A nanobody against bacterial riboflavin synthase

The nanobody covers two neighbouring patches on bacterial riboflavin synthase. One is a strand bearing exposed hydrophobic side chains, with a loop alongside. The other is formed by short helical segments and nearby strands, bordered by lysines and an arginine. All structures and changes in binding described here come from computation, and none has been measured.

Target sequence: MFTGIVEELGFLKARNPAYLHIGAKLVLESLKVGDSIAVNGVCLTVTSFDSSSFHADIMPETLRLSNLGKLSSDSPLNLERALTLNSRMGGHLVQGHVDGTARLVSSVPDGSARLLTFETDQDLTRYMVHKGFVAVNGVSLTITDLQAKRFSISLVNLSGKSTNLGLLKPGDTVNIETDIIGKYVEKLCRTERGISPEFLAENGF

Starting nanobody: QVQLVESGGALVQPGGSLRLSCAASGFTISALYVRWYRQAPGKEREWVAGMFVAQGLPSYEDSVKGRFTISRDDARNTVYLQMNSLKPEDTAVYYCNVAGFDDYWGQGTQVTVSS

Backbone model:
């Protein structure tokens, strides 16, 4: 589980169909084999590490469903370590299970921020709401505008300088994870019978 | 307006060393990512090295790893590429890039490695 608050940018050192080798610094502190690190919002399990890098296994489906299959050695990577019991929840609950990808269609200045507009599959936007959360390359963001195939976010200067969202150009592909609360609410609201408001309350909804 | 000016390109013998500089003017370097690229005659431009400004974490293309070092001097607003154990295949025009919301490129500096 993650928060969508990126801790550092890493570098791809090597990729093949079975694993990623990633250069890092901060996320290696107190790291153990078997720990989880989100890489562009994809939860990966650490299989080995040294003082400057880690390896993580990657499944073929993950390569197909995310932008991790198209990384190059100059690709900066958003990294976040999994939550501990003492972690602060700075963003929202992020599983690290990417639902799909989106493409940047525009990036325009908006005062001291930037307005980024993404185009995505209509099935993904059905789980989104205005002012709801979305994880973009593992960054927790608030949706400022929403249409059938598009959504927008406002990227503040700090997030632009501390994440790979500040390097995006029109046509670039990003990983999307919709809010898990949105998925459950959409599933339950489509059912004419079944789950009651009481069940939702009893299960933490 | 931002300008980047590379310097330090020269003719050197194989095994030699050279230090490239990339000086920024018109702004303080606050970019997310500083990079060096090179382009040999008849080839496409290729990435050589990069560094995230906030962390100072460097990354290198495999063929230069252990020989080249990227660094910066914030007081001089300058990025460096130290090149050691130079080989003839390192012969290229070297370009500096500062990436962020706006991308800036230098004009390039020629490095030639030959006997």
């Amino acid at each position: 589980m993650f928060t969508g608050i990126v801790e550092e940018l890493g570098f791809l050192k090597a990729r093949n169909p079975a694993y990623l080798h990633i250069g890092a610094k901060l996320v290696l502190e107190s790291l153990k084999v078997g720990d989880s690190i989100a890489v562009n919002g994809v939860c990966l399990t650490v299989t080995s590490f040294d003082s400057s890098s880690f390896h993580a296994d990657i499944m073929p489906e993950t390569l197909r469903l995310s932008n991790l299959g198209k990384l190059s050695s100059d690709s900066p990577l958003n990294l976040e370590r999994a939550l501990t019991l003492n972690s602060r929840m700075g963003g929202h609950l992020v599983q690290g299970h990417v639902d799909g990808t989106a493409r940047l269609v525009s990036s325009v200045p908006d005062g001291s921020a930037r307005l980024l507009t993404f185009e995505t599959d209509q099935d993904l936007t059905r789980y989104m709401v205005h002012k709801g959360f979305v994880a973009v390359n593992g960054v927790s963001l608030t949706i400022t505008d929403l249409q059938a195939k598009r959504f927008s976010i406002s990227l503040v200067n700090l997030s632009g300088k501390s994440t790979n969202l500040g390097l995006l150009k029109p046509g670039d592909t990003v990983n999307i994870e919709t809010d898990i609360i949105g998925k459950y609410v959409e599933k339950l609201c489509r059912t004419e019978r079944g789950i009651s408001p009481e069940f939702l309350a009893e299960n933490g909804f | 307006q931002v300008q980047l000016v590379e310097s330090g390109g020269a003719l050197v013998q194989p095994g030699g060393s050279l230090r490239l500089s990339c000086a920024a003017s018109g702004f303080t370097i606050s970019a997310l990512y500083v990079r060096w690229y090179r382009q040999a005659p008849g080839k496409e431009r290729e990435w050589v090295a990069g560094m995230f400004v906030a962390q100072g974490l460097p990354s290198y293309e495999d063929s230069v790893k252990g020989r080249f070092t990227i660094s910066r001097d914030d007081a001089r607003n300058t990025v460096y590429l130290q090149m050691n154990s130079l080989k003839p295949e390192d012969t290229a025009v070297y370009y500096c890039n500062v990436a962020g919301f706006d991308d800036y490129w230098g004009q390039g500096t020629q490095v030639t490695v030959s006997s």

Residues are numbered sequentially along each chain, not by an antibody scheme. At the start, the binder's Tyr33 in CDR1 and Phe52, Leu57 and Ser59 in CDR2 gather around target Phe11, while framework residues meet the loop at target Ser73 and Asp74. CDR3 covers the second patch, where binder Asp103 forms a salt bridge with target Lys169. Each mutant is built on and compared with the current lead, initially this starting design.

The first mutant has glutamate in place of Pro58 in CDR2 and, in CDR3, arginine in place of Ala99 and leucine in place of Gly100. Pro58 and Ala99 only graze target Phe11 and Leu167, respectively, and the Gly100 backbone hydrogen bonds to target Lys169. Predicted affinity rises, and this mutant becomes the current lead. Arg99 hydrogen bonds to the backbone of target Leu167 and Leu168, despite the like charge of Lys169 nearby, and Leu100 rests on target Gly160 and Lys161. Glu58 makes little contact. Binder Asp102 gains a salt bridge with target Arg114, while the framework loses polar bonds to target Asp74. The longer CDR3 side chains plausibly supply the gain, but no substitution is tested alone.

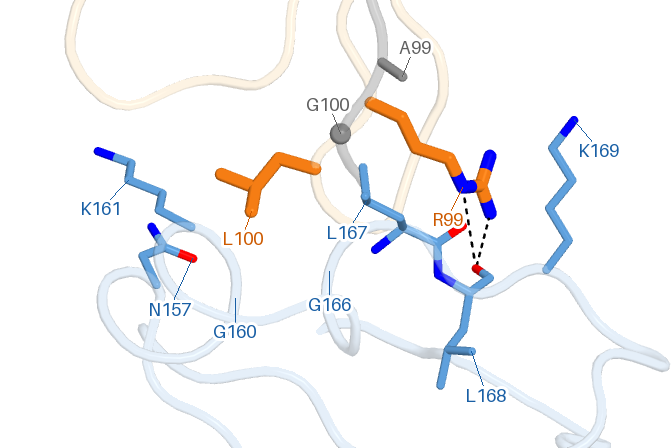
Arginine in place of Ala99 and leucine in place of Gly100 near target Lys161, Leu167 and Lys169, with old side chains gray, new ones orange and target residues blue. Each close-up shows one of several predicted models, with close polar atoms joined by dashes; the description keeps to bonds found in a majority of the models.

Next comes histidine in place of Phe101. This CDR3 phenylalanine lies against target Arg114, Leu116, Leu155, Gly160 and Gly166, and shares a backbone hydrogen bond with Gly166. The substitution is predicted to be very harmful. The mutant cannot be placed reliably on the target, so its contacts are unknown. A smaller, more polar ring may be a poor match for this largely nonpolar site.

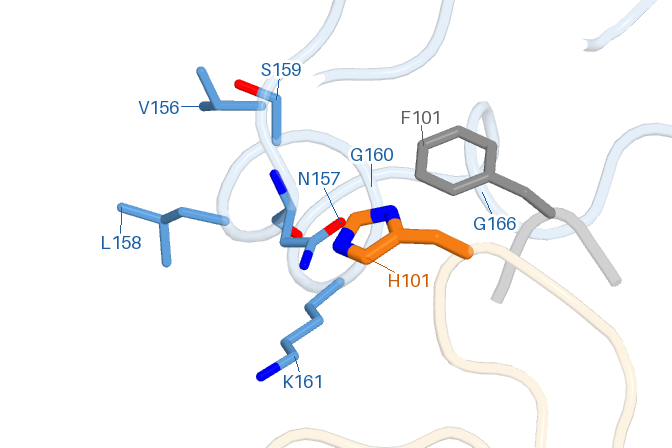
Histidine in place of Phe101, overlaid on the lead's pose near target Val156, Gly160 and Gly166.

Another mutant has proline in place of Glu58, alanine in place of Arg99 and serine in place of Leu100. Glu58 skims target Phe11, Arg99 holds the target backbone at Leu167 and Leu168, and Leu100 covers target Gly160 and Lys161. This is a much poorer predicted binder, and the lead stands. Ala99 hardly reaches target Leu167, Ser100 offers a backbone hydrogen bond to target Lys169, and Pro58 stays marginal. The loss probably reflects the missing CDR3 packing and arginine hydrogen bonds, although the substitutions cannot be separated.

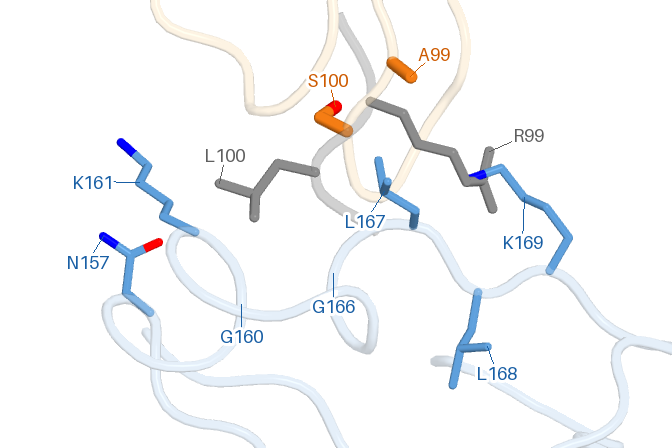
Alanine in place of Arg99 and serine in place of Leu100, beside target Gly160, Lys161, Leu167 and Lys169.

In CDR1, aspartate is put in place of Ala31, which makes only glancing contact with target Lys161. The predicted effect is positive, and Asp31 is carried forward. It lies against Lys161 and forms a salt bridge with it, while binder Leu100 gains contact with target Asn157. Pairing a carboxylate with the lysine's positive charge is the likely benefit.

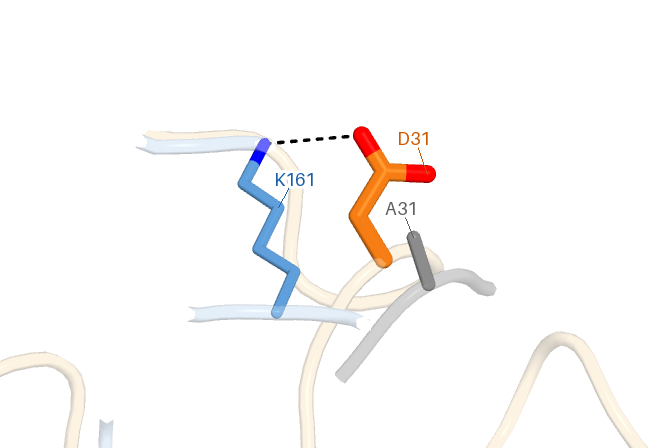
Aspartate in place of Ala31, next to target Lys161.

The following mutant has glutamate in place of Ser59, a CDR2 residue resting on target Phe11. Predicted affinity falls sharply, so the serine stays. No dependable model of the complex emerges. One reading is that a longer side chain lacks room here, and burying a charge beside the target's ring could add to the cost.

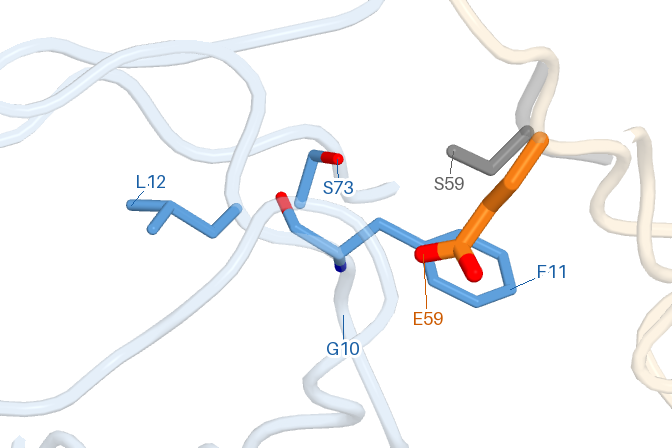
Glutamate in place of Ser59, overlaid on the lead's pose near target Phe11 and Ser73.

Leucine in place of Tyr33, isoleucine in place of Glu58 and alanine in place of Phe101 are then made together. Tyr33 touches target Phe11, Pro76 and Leu167, Glu58 is peripheral, and Phe101 occupies the site between target Arg114 and Gly166. The combination is predicted to be severely harmful and is dropped. Its binding position is uncertain. Removing an aromatic ring from each patch could weaken both at once, but the blame cannot be divided.

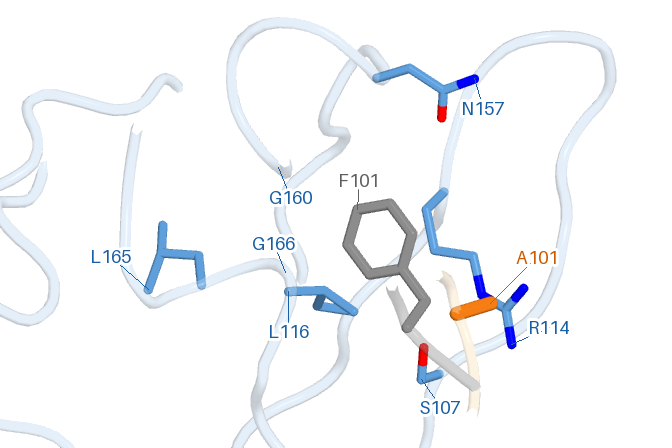
Alanine in place of Phe101, overlaid on the lead's pose among target Arg114, Leu116, Gly160 and Gly166.

In CDR2, leucine goes in place of Phe52, whose ring contacts target Leu9, Phe11 and Pro76. The result is a far better predicted binder and becomes the current lead. Leu52 keeps those partners and adds target Gly10. Binder Gln55 and Ser59 also gain hydrogen bonds to the target backbone, at Leu9 and Ser73 respectively. Leucine seems to preserve the hydrophobic contact while its smaller size lets the loop settle, which shows how a substitution can act through its neighbours.

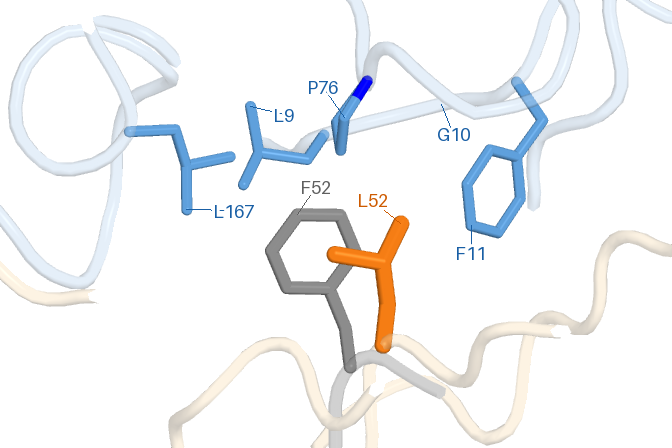
Leucine in place of Phe52, with target Leu9, Gly10, Phe11 and Pro76.

The next mutant combines tryptophan in place of Leu52, tyrosine in place of Ser59 and arginine in place of Phe101. Leu52 and Ser59 both touch target Phe11, and Phe101 lies against target Arg114 and Leu155. The predicted effect is strongly negative, and none of these is kept. With no trustworthy pose to inspect, crowding around Phe11 and repulsion between the new arginine and Arg114 remain only possibilities.

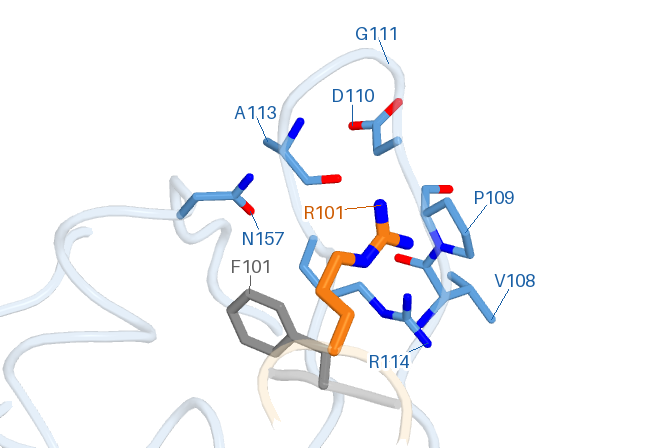
Arginine in place of Phe101, overlaid on the lead's pose near target Asp110, Arg114 and Asn157.

Alanine in place of Phe101 is now made on its own. In the current lead, the ring meets target Arg114, Leu155, Gly160 and Gly166. Predicted affinity falls steeply. Ala101 merely brushes Arg114, the backbone hydrogen bond to Gly166 disappears, and binder Asp31 and Leu32 lose their packing against target Lys161. Because the damage reaches CDR1, the ring probably helps position more than its own loop.

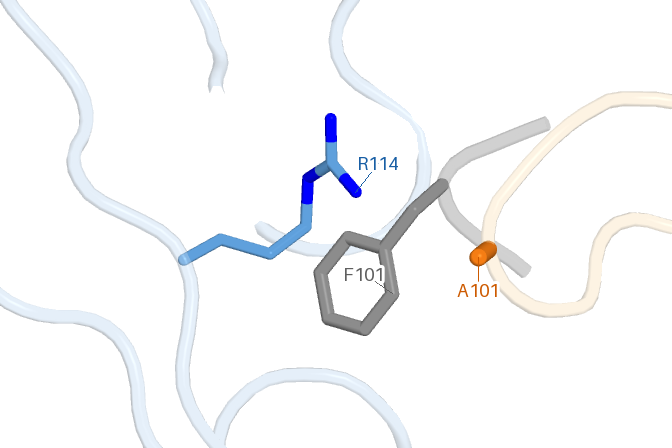
Alanine in place of Phe101 beside target Arg114, with the lead overlaid on the mutant's pose.

One position along, threonine is put in place of Asp102, which forms a salt bridge with target Arg114. This is predicted to be harmless but no help, so the lead keeps aspartate. Thr102 has only slight contact with the arginine. A salt bridge can be worth little when water solvates the separated charges about as well, and that may be the case here.

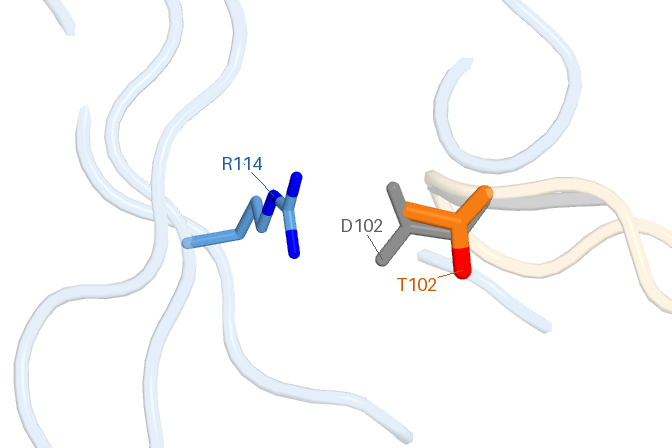
Threonine in place of Asp102, next to target Arg114.

Another mutant has tyrosine in place of Phe101, the ring set among target Arg114, Leu155, Gly160 and Gly166. Predicted affinity is essentially unchanged, and phenylalanine is retained. Tyr101 preserves the contacts and adds hydrogen bonds to the backbone of target Val156 and Gly160. These may only repay the cost of stripping water from the hydroxyl, leaving the shared aromatic ring to do the work.

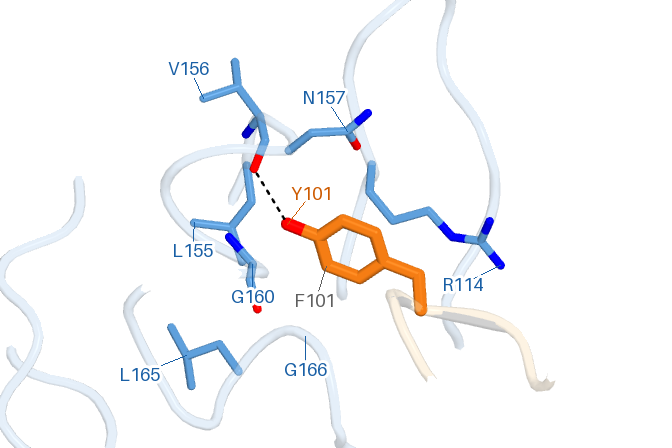
Tyrosine in place of Phe101, among target Arg114, Leu155, Val156 and Gly160.

Leucine in place of Phe101 brings a branched side chain to the same target residues. This mutant is a poorer predicted binder, though by less than the alanine mutant. Leu101 still touches target Arg114 and Leu155 but loses Gly160 and Gly166, along with its backbone hydrogen bond. Hydrophobicity apparently does part of the job, with the rest requiring the reach and flat face of the larger ring.

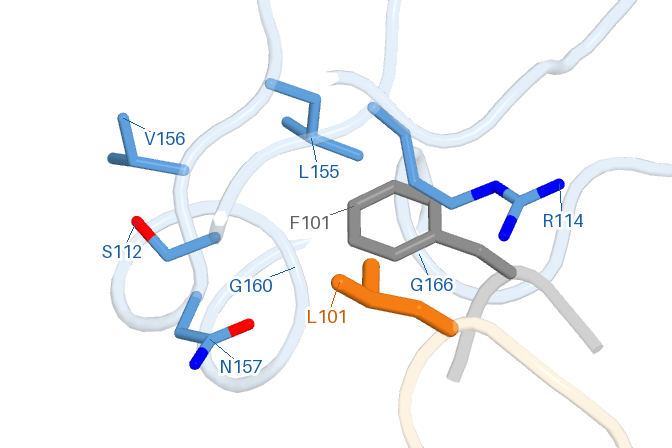
Leucine in place of Phe101, with target Arg114, Leu155, Gly160 and Gly166.

Back in CDR2, leucine goes in place of Gly50, which scarcely contacts target Phe11. The substitution is predicted to be highly harmful. Leu50 does pack against target Phe11 and Asp74, but binder Trp47 loses target Ser73, Leu52 loses target Pro76, and Gln55 loses its hydrogen bond to target Leu9. The added bulk probably acts as a wedge, making its own contacts at the expense of others.

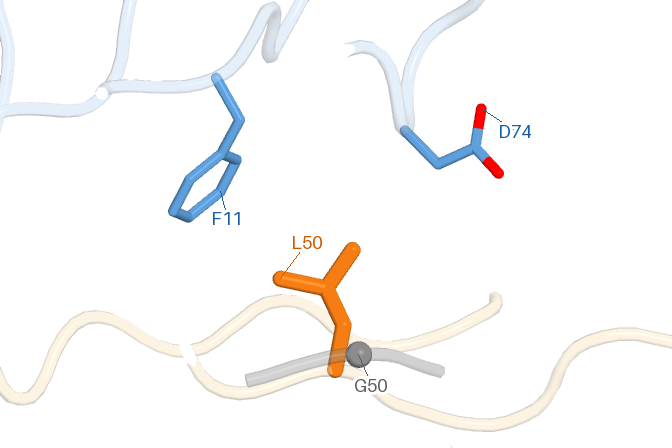
Leucine in place of Gly50, near target Phe11 and Asp74.

Phenylalanine is then put in place of Ser59, which touches target Phe11 and hydrogen bonds to the backbone of target Ser73. Predicted affinity falls a long way. Phe59 meets Phe11 but cannot make the hydrogen bond, and binder Tyr33, Leu52 and Leu57 all lose their packing on Phe11. Together with the glutamate result, this suggests that only a small side chain fits here.

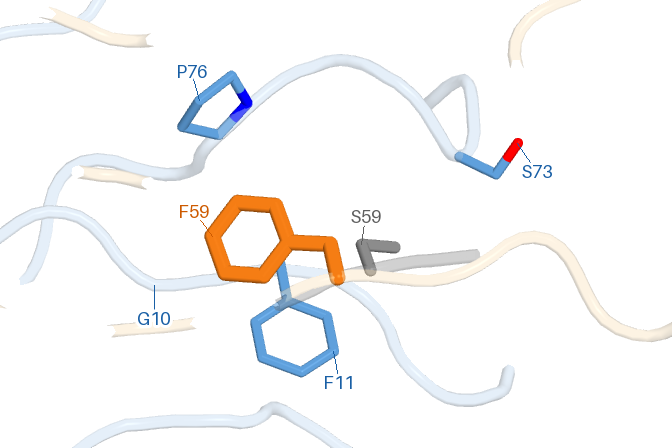
Phenylalanine in place of Ser59, with target Phe11, Ser73 and Pro76.

A further mutant has lysine in place of Leu32, serine in place of Tyr33 and alanine in place of Ser59. Leu32 leans on target Lys161. Tyr33 contacts target Phe11, Pro76 and Leu167 and bonds to the Asp74 backbone, while Ser59 bonds to target Ser73. The predicted effect is large and negative, and no reliable pose is found. A positive charge near Lys161, the missing ring and the lost hydrogen bonds could each contribute.

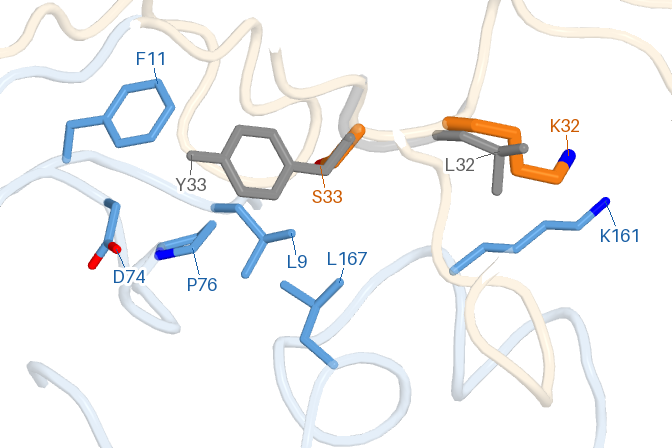
Serine in place of Tyr33 and lysine in place of Leu32, overlaid on the lead's pose near target Phe11, Pro76 and Lys161.

Glutamate is put in place of Leu52, which sits against target Leu9, Gly10, Phe11 and Pro76. The mutant is a much poorer predicted binder. Glu52 retains only Phe11, and binder Tyr33, Gln55 and Ser59 lose hydrogen bonds to the target backbone, although the framework gains bonds to target Asp74. A carboxylate is probably costly to bury on this hydrophobic surface.

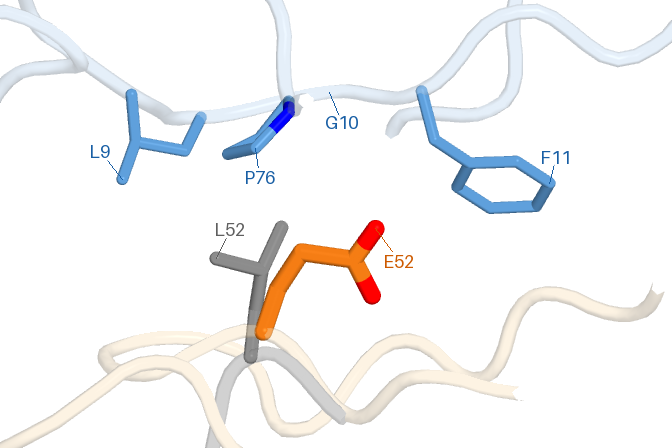
Glutamate in place of Leu52, with target Leu9, Gly10, Phe11 and Pro76.

The best design overall is the lead established by leucine in place of Phe52. It differs from the start at Asp31, Leu52, Glu58, Arg99 and Leu100, is a far better predicted binder, and has a confidently modelled interface.

Final sequence: QVQLVESGGALVQPGGSLRLSCAASGFTISDLYVRWYRQAPGKEREWVAGMLVAQGLESYEDSVKGRFTISRDDARNTVYLQMNSLKPEDTAVYYCNVRLFDDYWGQGTQVTVSS

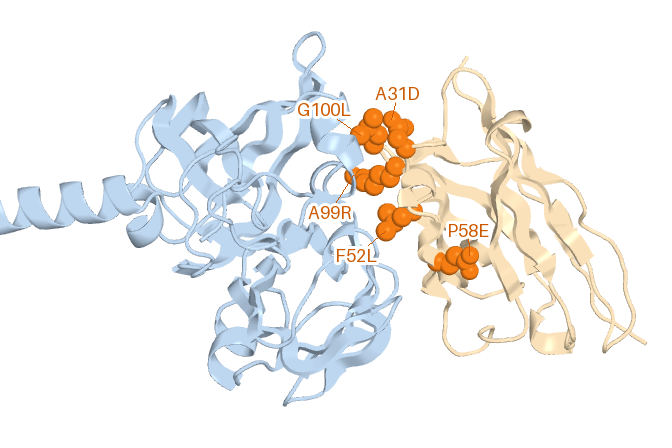
The whole final complex, with the target pale blue, the binder pale orange and side chains that differ from the start as orange spheres.

Around target Phe11, the predictions favor a close fit without excess bulk: a medium-sized hydrophobe such as leucine at binder position 52, glycine at 50 and serine at 59. Binder Tyr33 is also well connected there, though it is never changed alone. They disfavor a negative charge at 52 and larger side chains at 50 or 59, even ones that make contacts of their own.

On the second patch, the predictions favor phenylalanine or tyrosine at binder position 101, where leucine falls short and alanine and histidine are best avoided. They also favor arginine at 99 to reach the target backbone and leucine at 100 to cover the helical surface, both supported only in combination and alongside Glu58. An aspartate at 31, facing target Lys161, is predicted to help, whereas the charge at 102 appears dispensable.